# Nanobody variants against a Leptospira glyoxalase

The site on this Leptospira glyoxalase posed a mixed chemical problem. Aliphatic side chains, a proline and a tryptophan lay among glutamates, lysines and an arginine, so a binder had to cover nonpolar surface while accommodating charges of both signs.

Target sequence: MNQTSLKTVEIKVFLPAKDFEISKRFYEEIGFTKRSEGGGVAYFCVDHCSFLLQDFYNQEMAENLMMHLLVEDVQAWHKILKNKNIEDKFQVKLTDPEEQPWKMIDFILSDPSGVLWRIGQNI

Starting nanobody: QLQLVETGGGLVKPGGSLRLSCVVSGFSVDKYAMAWVRQAPGKELEWVSTINGIIDRTYYEDSVRGRFTISTDNAKNTLYLQMSSLKPEDTAVYYCARNLLFDPRDLEYLDPWGQGTQVTVSS

Modelled complex:
């Protein structure tokens, strides 16, 4: 019996959704593609990054989750999100990009369920 | 540039009340997590309370829960800590700070900090 390989394929987080339909539209609007959906779970991807959106909500869970998305051009991401009027459209908050003491420029985006995304670029 | 100025400290008897204020310039308090941190004489820094302005949530260290209330006045760009039922063990220098990581209890990535205001609870 060969048990020497612990190769992986992917790791994904389950994100809660207060309103599954609103959250699906939100993630499509900010640039993710829904690859599949079934059983109250939607699979979202952009480039090599993915997560699972679940039709399940717990306030404490949602408000203590933080996602970090490392991108090649943080200013381009922020500009696109601002131009799409994401804050008003989905009742979410979007901060300005700022340089951080850990050598990154990032901004914060909340999702409709209170999950925070830190979207950043190494500098 | 970025500035946080605490006021409202002083000498108060056990059981008394004080309201600390932290006037902020250079960024909006409703777009960040803001924290109160204290340092008692000869002790390490202790997290007290956080308000997450993105999701409008408040968090409290166990020993102050029910006695202290953190809040903001967004029009005045000011953070408050209303302290009641004060005890001698609440004696400390109280600092306000911006929480860069949005983890409610984060002490490592607070930036910028205020200069602090002394609270003394004594007979």

All structures and binding outcomes were computed predictions, not measurements. Each round applied swaps to the best design so far, called the parent. Residues belong to the nanobody unless marked as the target's.

Round 1. Y32Q/D103R had a strongly positive predicted effect and became the parent. In CDR1, Gln32 lost the tyrosine's hydrogen bond to target Glu98, while CDR3 position 103 made no steady contact before or after. Tyr59 gained a hydrogen bond to target Asn64. These contacts did not readily explain so large a gain, and neither swap was tested alone.

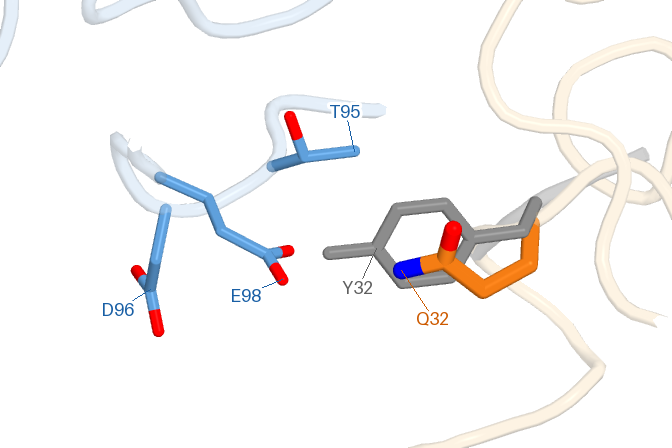
Y32Q is shown near target Thr95, Asp96 and Glu98, with the old side chain gray, the new one orange and target residues blue. Here and below, any dashes link polar atoms that lie close in one sampled model; a bond that most other predictions lack is treated as absent in the text.

Round 2. The predicted effect of D30Q/Y109L was negative. In CDR1, Gln30 lost a backbone hydrogen bond to target Lys93. In CDR3, Tyr109 had rested against target Pro101 and Trp102, whereas leucine reached only the tryptophan, suggesting that the broader ring covered this pair better.

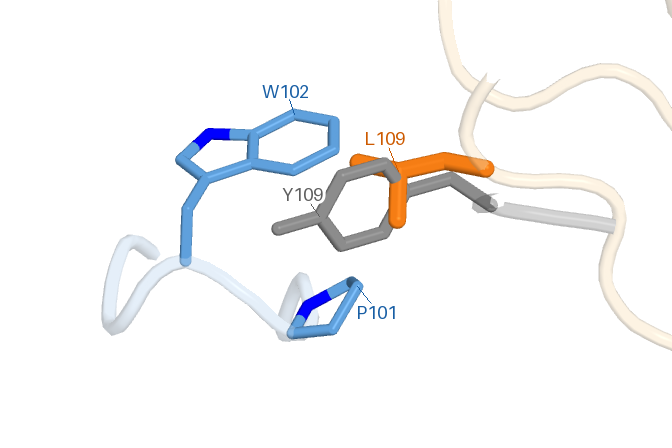
Y109L is shown beside target Pro101 and Trp102.

Round 3. D30E/G53D was predicted to be neutral, and the parent stayed. In CDR2, Asp53 kept the glycine's backbone hydrogen bond to target Lys93 and added a salt bridge, while Glu30 lost its backbone bond to that lysine. Gains and losses may have cancelled.

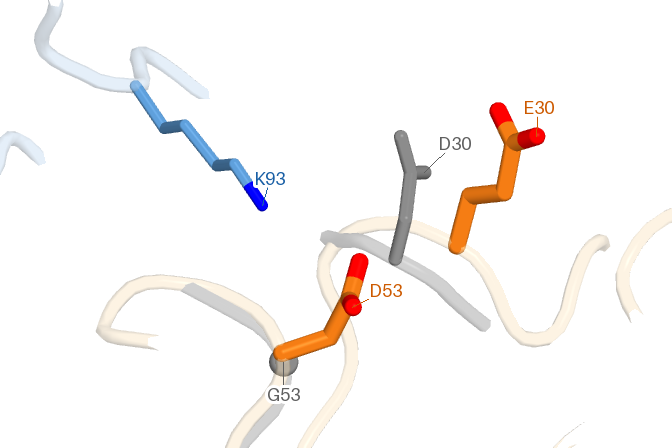
G53D and D30E are shown around target Lys93.

Round 4. For I55A/R57Y, both in CDR2, the predicted effect was negative. Ile55 had lain against target Glu63 and Gly114, but alanine only grazed the surface. Tyr57 hydrogen-bonded to the backbone of target Gly114 but gave up the arginine's salt bridges to target Glu60 and Glu63. Either reduced packing or lost charge could have contributed.

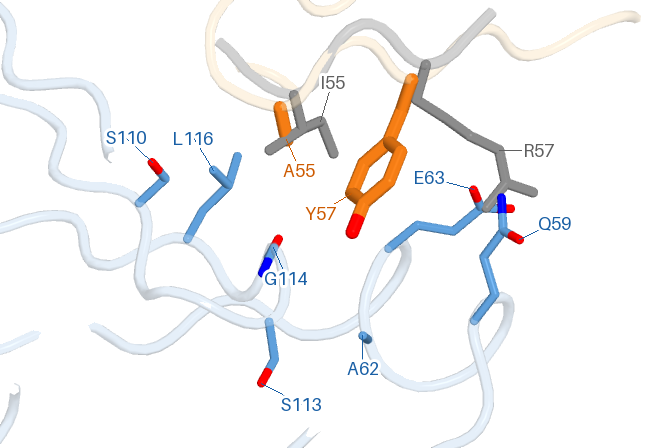
R57Y and I55A are shown with target Glu63, Gly114 and Leu116.

Round 5. G53P/I55V had a negative predicted effect. Pro53 preserved the backbone hydrogen bond to target Lys93, although Asp30 lost its own. Val55 still met target Gly114 but exchanged target Glu63 for Leu116. A stiffer loop or a shorter side chain may have fitted less well.

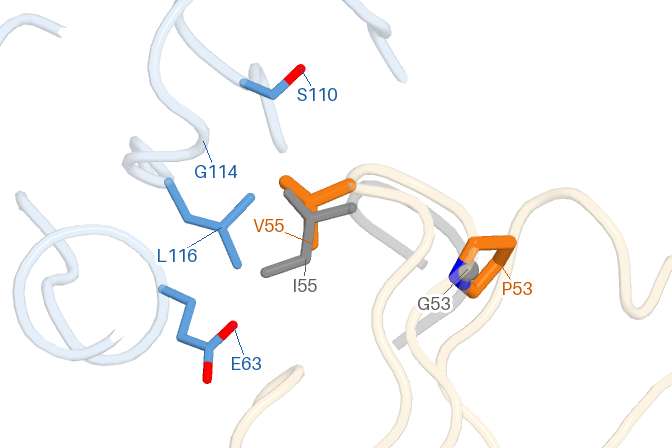
I55V and G53P are shown near target Glu63, Ser110, Gly114 and Leu116.

Round 6. The predicted effect of I54R/R57T was strongly negative. In the parent's CDR2, Ile54 nestled against target Lys93, Ile108 and Leu116, and Arg57 paired with two target glutamates. The variant could not be placed reliably, leaving its contacts unknown. Arginine was plausibly a poor match for a nonpolar patch beside a lysine.

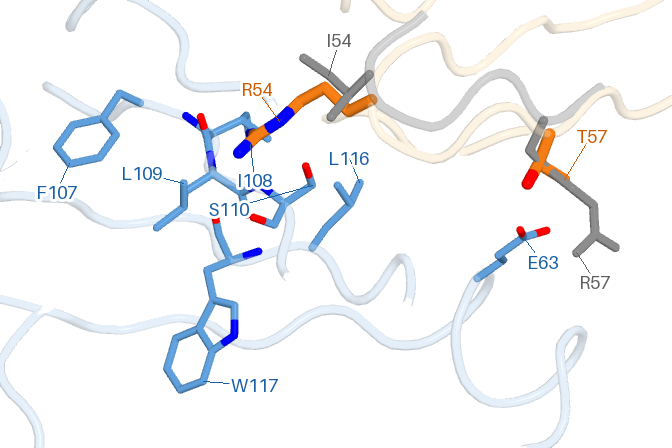
I54R and R57T are laid onto the parent's pose near target Glu63, Ile108 and Leu116.

Round 7. L100W/F102Q, in CDR3, had a strongly negative predicted effect. Leu100 had covered target Pro101 and Trp102, and Phe102 had covered target Ile108 and Leu116. No dependable binding geometry emerged for the variant. Crowding at position 100 and lost hydrophobic contact at 102 were both possible causes.

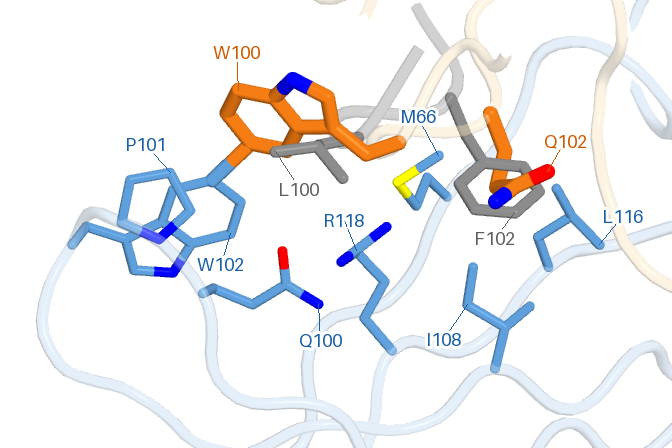
L100W and F102Q are shown among target Pro101, Trp102, Ile108 and Leu116.

Round 8. With R57L/Y59N, the predicted effect was neutral, and the parent was retained. Leu57 stayed against target Glu63 without either of the arginine's salt bridges, and Asn59 lost the hydrogen bond to target Asn64. These polar CDR2 contacts thus appeared dispensable, perhaps because water competed for them.

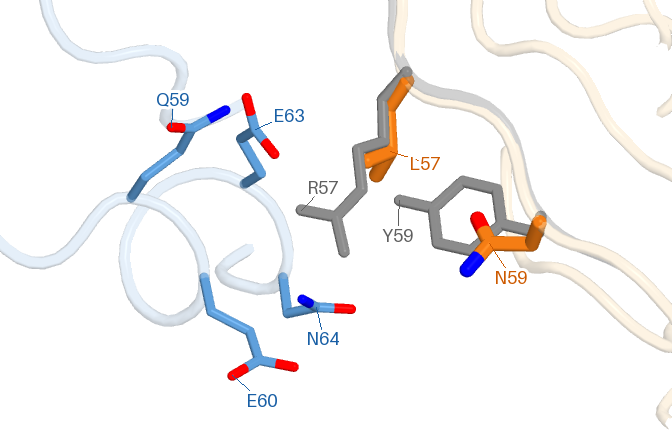
R57L and Y59N are shown with target Glu60, Glu63 and Asn64.

Round 9. I54D/I55T produced a strongly negative predicted effect. The two isoleucines had together spanned target Lys93, Ile108, Leu116, Glu63 and Gly114, whereas the variant's position was uncertain. Burying polar groups there, particularly a carboxylate, probably carried a high cost in shed water.

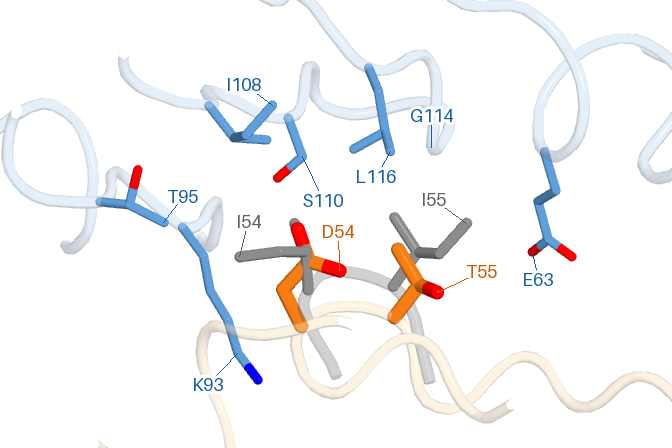
I54D and I55T are laid onto the parent's pose near target Glu63, Lys93, Ile108 and Leu116.

Round 10. The predicted effect of R98K/Y109L was negative. In CDR3, Lys98 maintained the salt bridge to target Glu98, while Leu109 again failed to reach target Pro101. The resemblance to round 2 pointed toward the missing ring, although both variants also lost hydrogen bonds from positions 30 and 59.

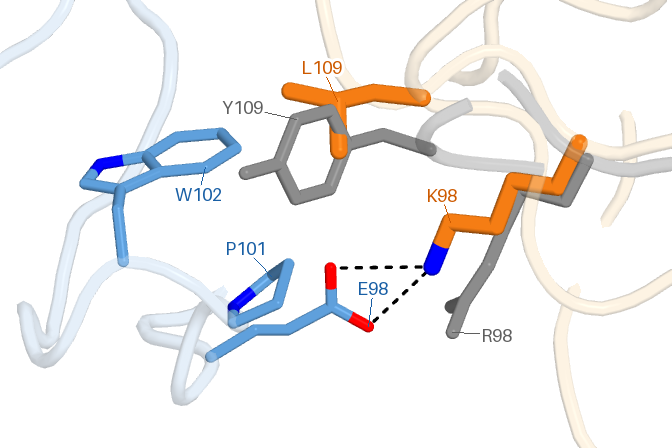
Y109L and R98K are shown beside target Glu98, Pro101 and Trp102.

Round 11. M34I/I55L had a positive predicted effect and became the parent. Leu55 kept the isoleucine's contacts with target Glu63 and Gly114 and added target Leu116, which Ile54 relinquished. Asp30 gained a salt bridge to target Lys93. CDR1 position 34 had no steady contact in either form, but an indirect contribution remained possible.

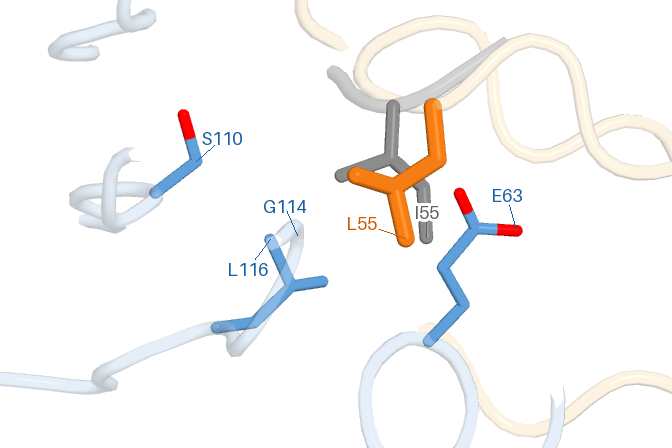
I55L is shown with target Glu63, Ser110, Gly114 and Leu116.

Round 12. For D30Q/L55F, the predicted effect was negative. Gln30 held the backbone hydrogen bond to target Lys93 but, being uncharged, lost the salt bridge. Phe55 added target Ser110 to the leucine's contacts. The wider contact evidently did not offset the lost charge, or the ring itself fitted poorly.

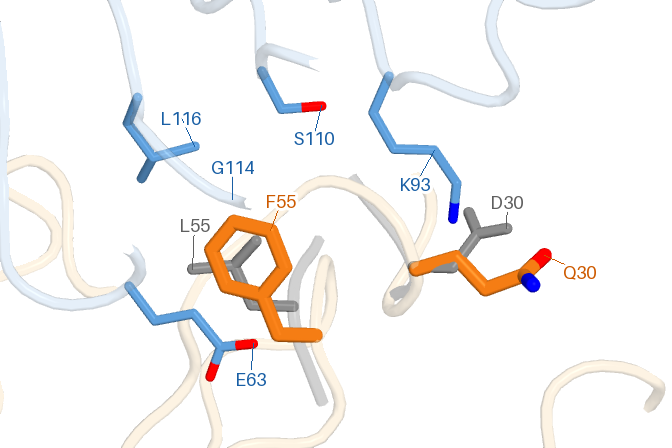
L55F and D30Q are shown near target Glu63, Lys93, Ser110 and Leu116.

Round 13. L55I/L101G was neutral in predicted effect and was not carried forward. Ile55 lost contact with target Leu116. In CDR3, Gly101 traded the leucine's contact with target Trp102 for a backbone hydrogen bond to target Arg118. The Leu101 side chain seemed expendable, and any advantage of leucine at 55 was either small or masked.

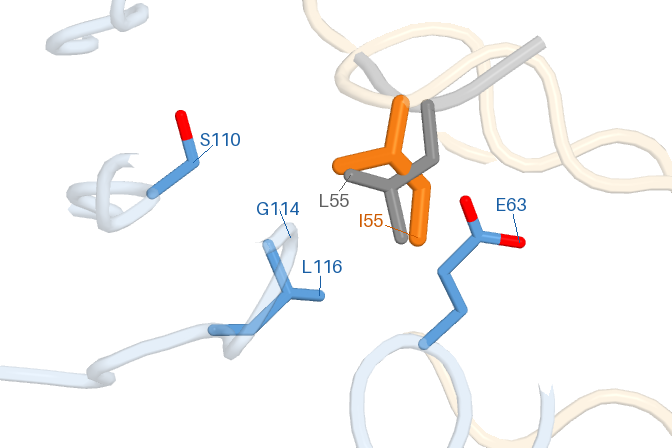
L55I is shown with target Glu63, Ser110, Gly114 and Leu116.

Round 14. R98K/L100S gave a negative predicted effect. Lys98 still paired with target Glu98. Ser100 retained contact with target Trp102 and the backbone hydrogen bond to target Arg118, but no longer reached target Pro101. Reduced nonpolar coverage was a likely cause, though a cost from lysine could not be excluded.

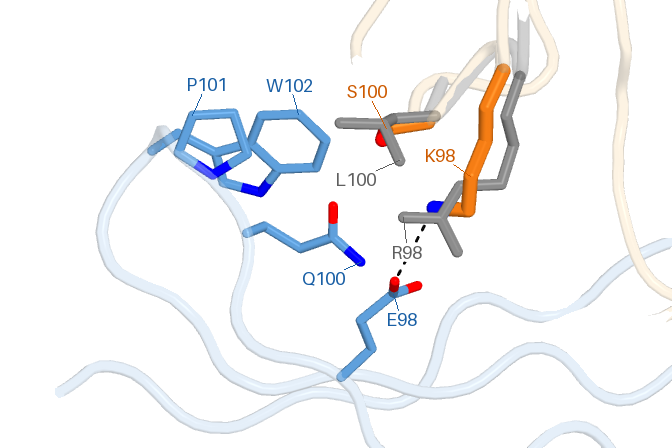
L100S and R98K are shown beside target Glu98, Pro101 and Trp102.

Round 15. The predicted effect of I54Q/F102W was strongly negative. Ile54 had sat against target Lys93 and Ile108, whereas glutamine merely brushed target Lys93 and Thr95. The new tryptophan kept target Ile108 but exchanged target Leu116 for Thr95. The nanobody shifted, and Asp30 lost both links to target Lys93, suggesting that added polarity or bulk had disturbed the fit.

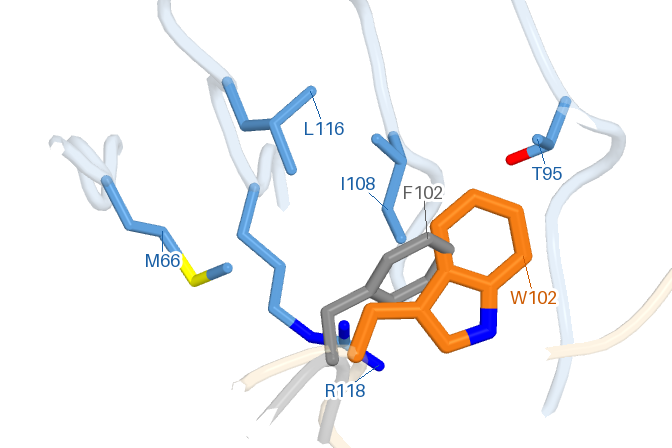
F102W is shown among target Met66, Thr95, Ile108, Leu116 and Arg118.

Round 16. L100N/Y109H had a negative predicted effect. Both new side chains met target Trp102, and Asn100 kept the backbone hydrogen bond to target Arg118, but both lost target Pro101. The more polar pair probably suited the proline's hydrocarbon ring less well.

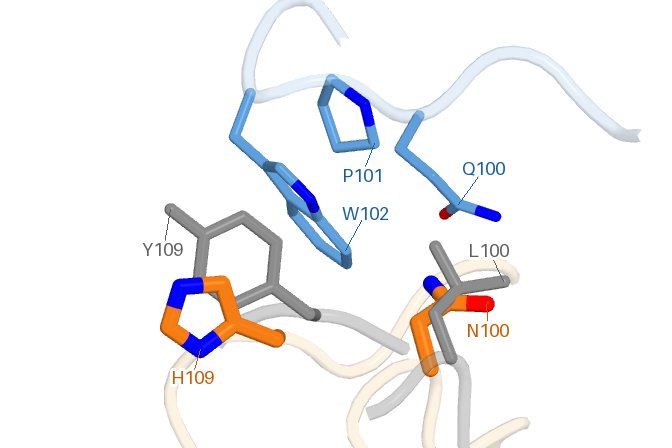
L100N and Y109H are shown with target Gln100, Pro101 and Trp102.

The best design overall came from round 11 and carried Y32Q/M34I/I55L/D103R. It ranked far above the start in the predictions, and its interface was modelled with moderate confidence.

Final sequence: QLQLVETGGGLVKPGGSLRLSCVVSGFSVDKQAIAWVRQAPGKELEWVSTINGILDRTYYEDSVRGRFTISTDNAKNTLYLQMSSLKPEDTAVYYCARNLLFRPRDLEYLDPWGQGTQVTVSS

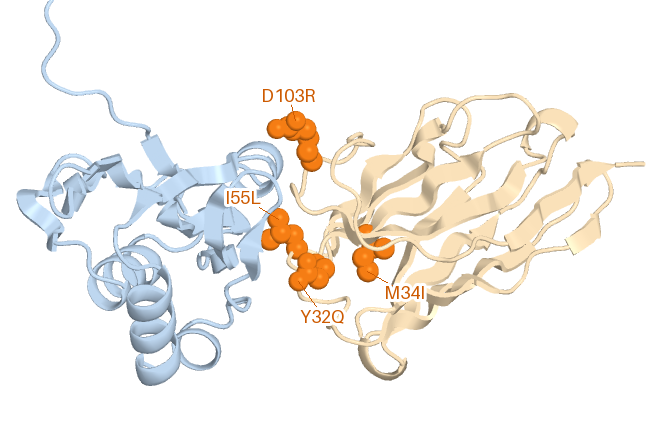
The final complex is shown with the target pale blue, the nanobody pale orange and side chains that differ from the start as orange spheres.

The predictions favored nonpolar coverage of two target patches. Around target Ile108, Gly114 and Leu116, they favored isoleucine at 54, leucine or isoleucine at 55, and phenylalanine at 102. Over target Pro101 and Trp102, they favored leucine at 100 and tyrosine at 109, and every variant that lost a contact with that proline ranked lower. Complementary charges bordered these patches, with Asp30, Lys31 and Arg98 facing target Lys93, Glu87 and Glu98, respectively. Gln32, Ile34 and Arg103 accompanied the gains without steady contacts, while positions 57, 59 and 101 tolerated some change.

Because swaps came in pairs, these preferences remained inferences. The changes to avoid, by prediction, were polar or charged residues at 54, replacement of Phe102, polar or bulky residues at 100, and smaller side chains at 55 or 109.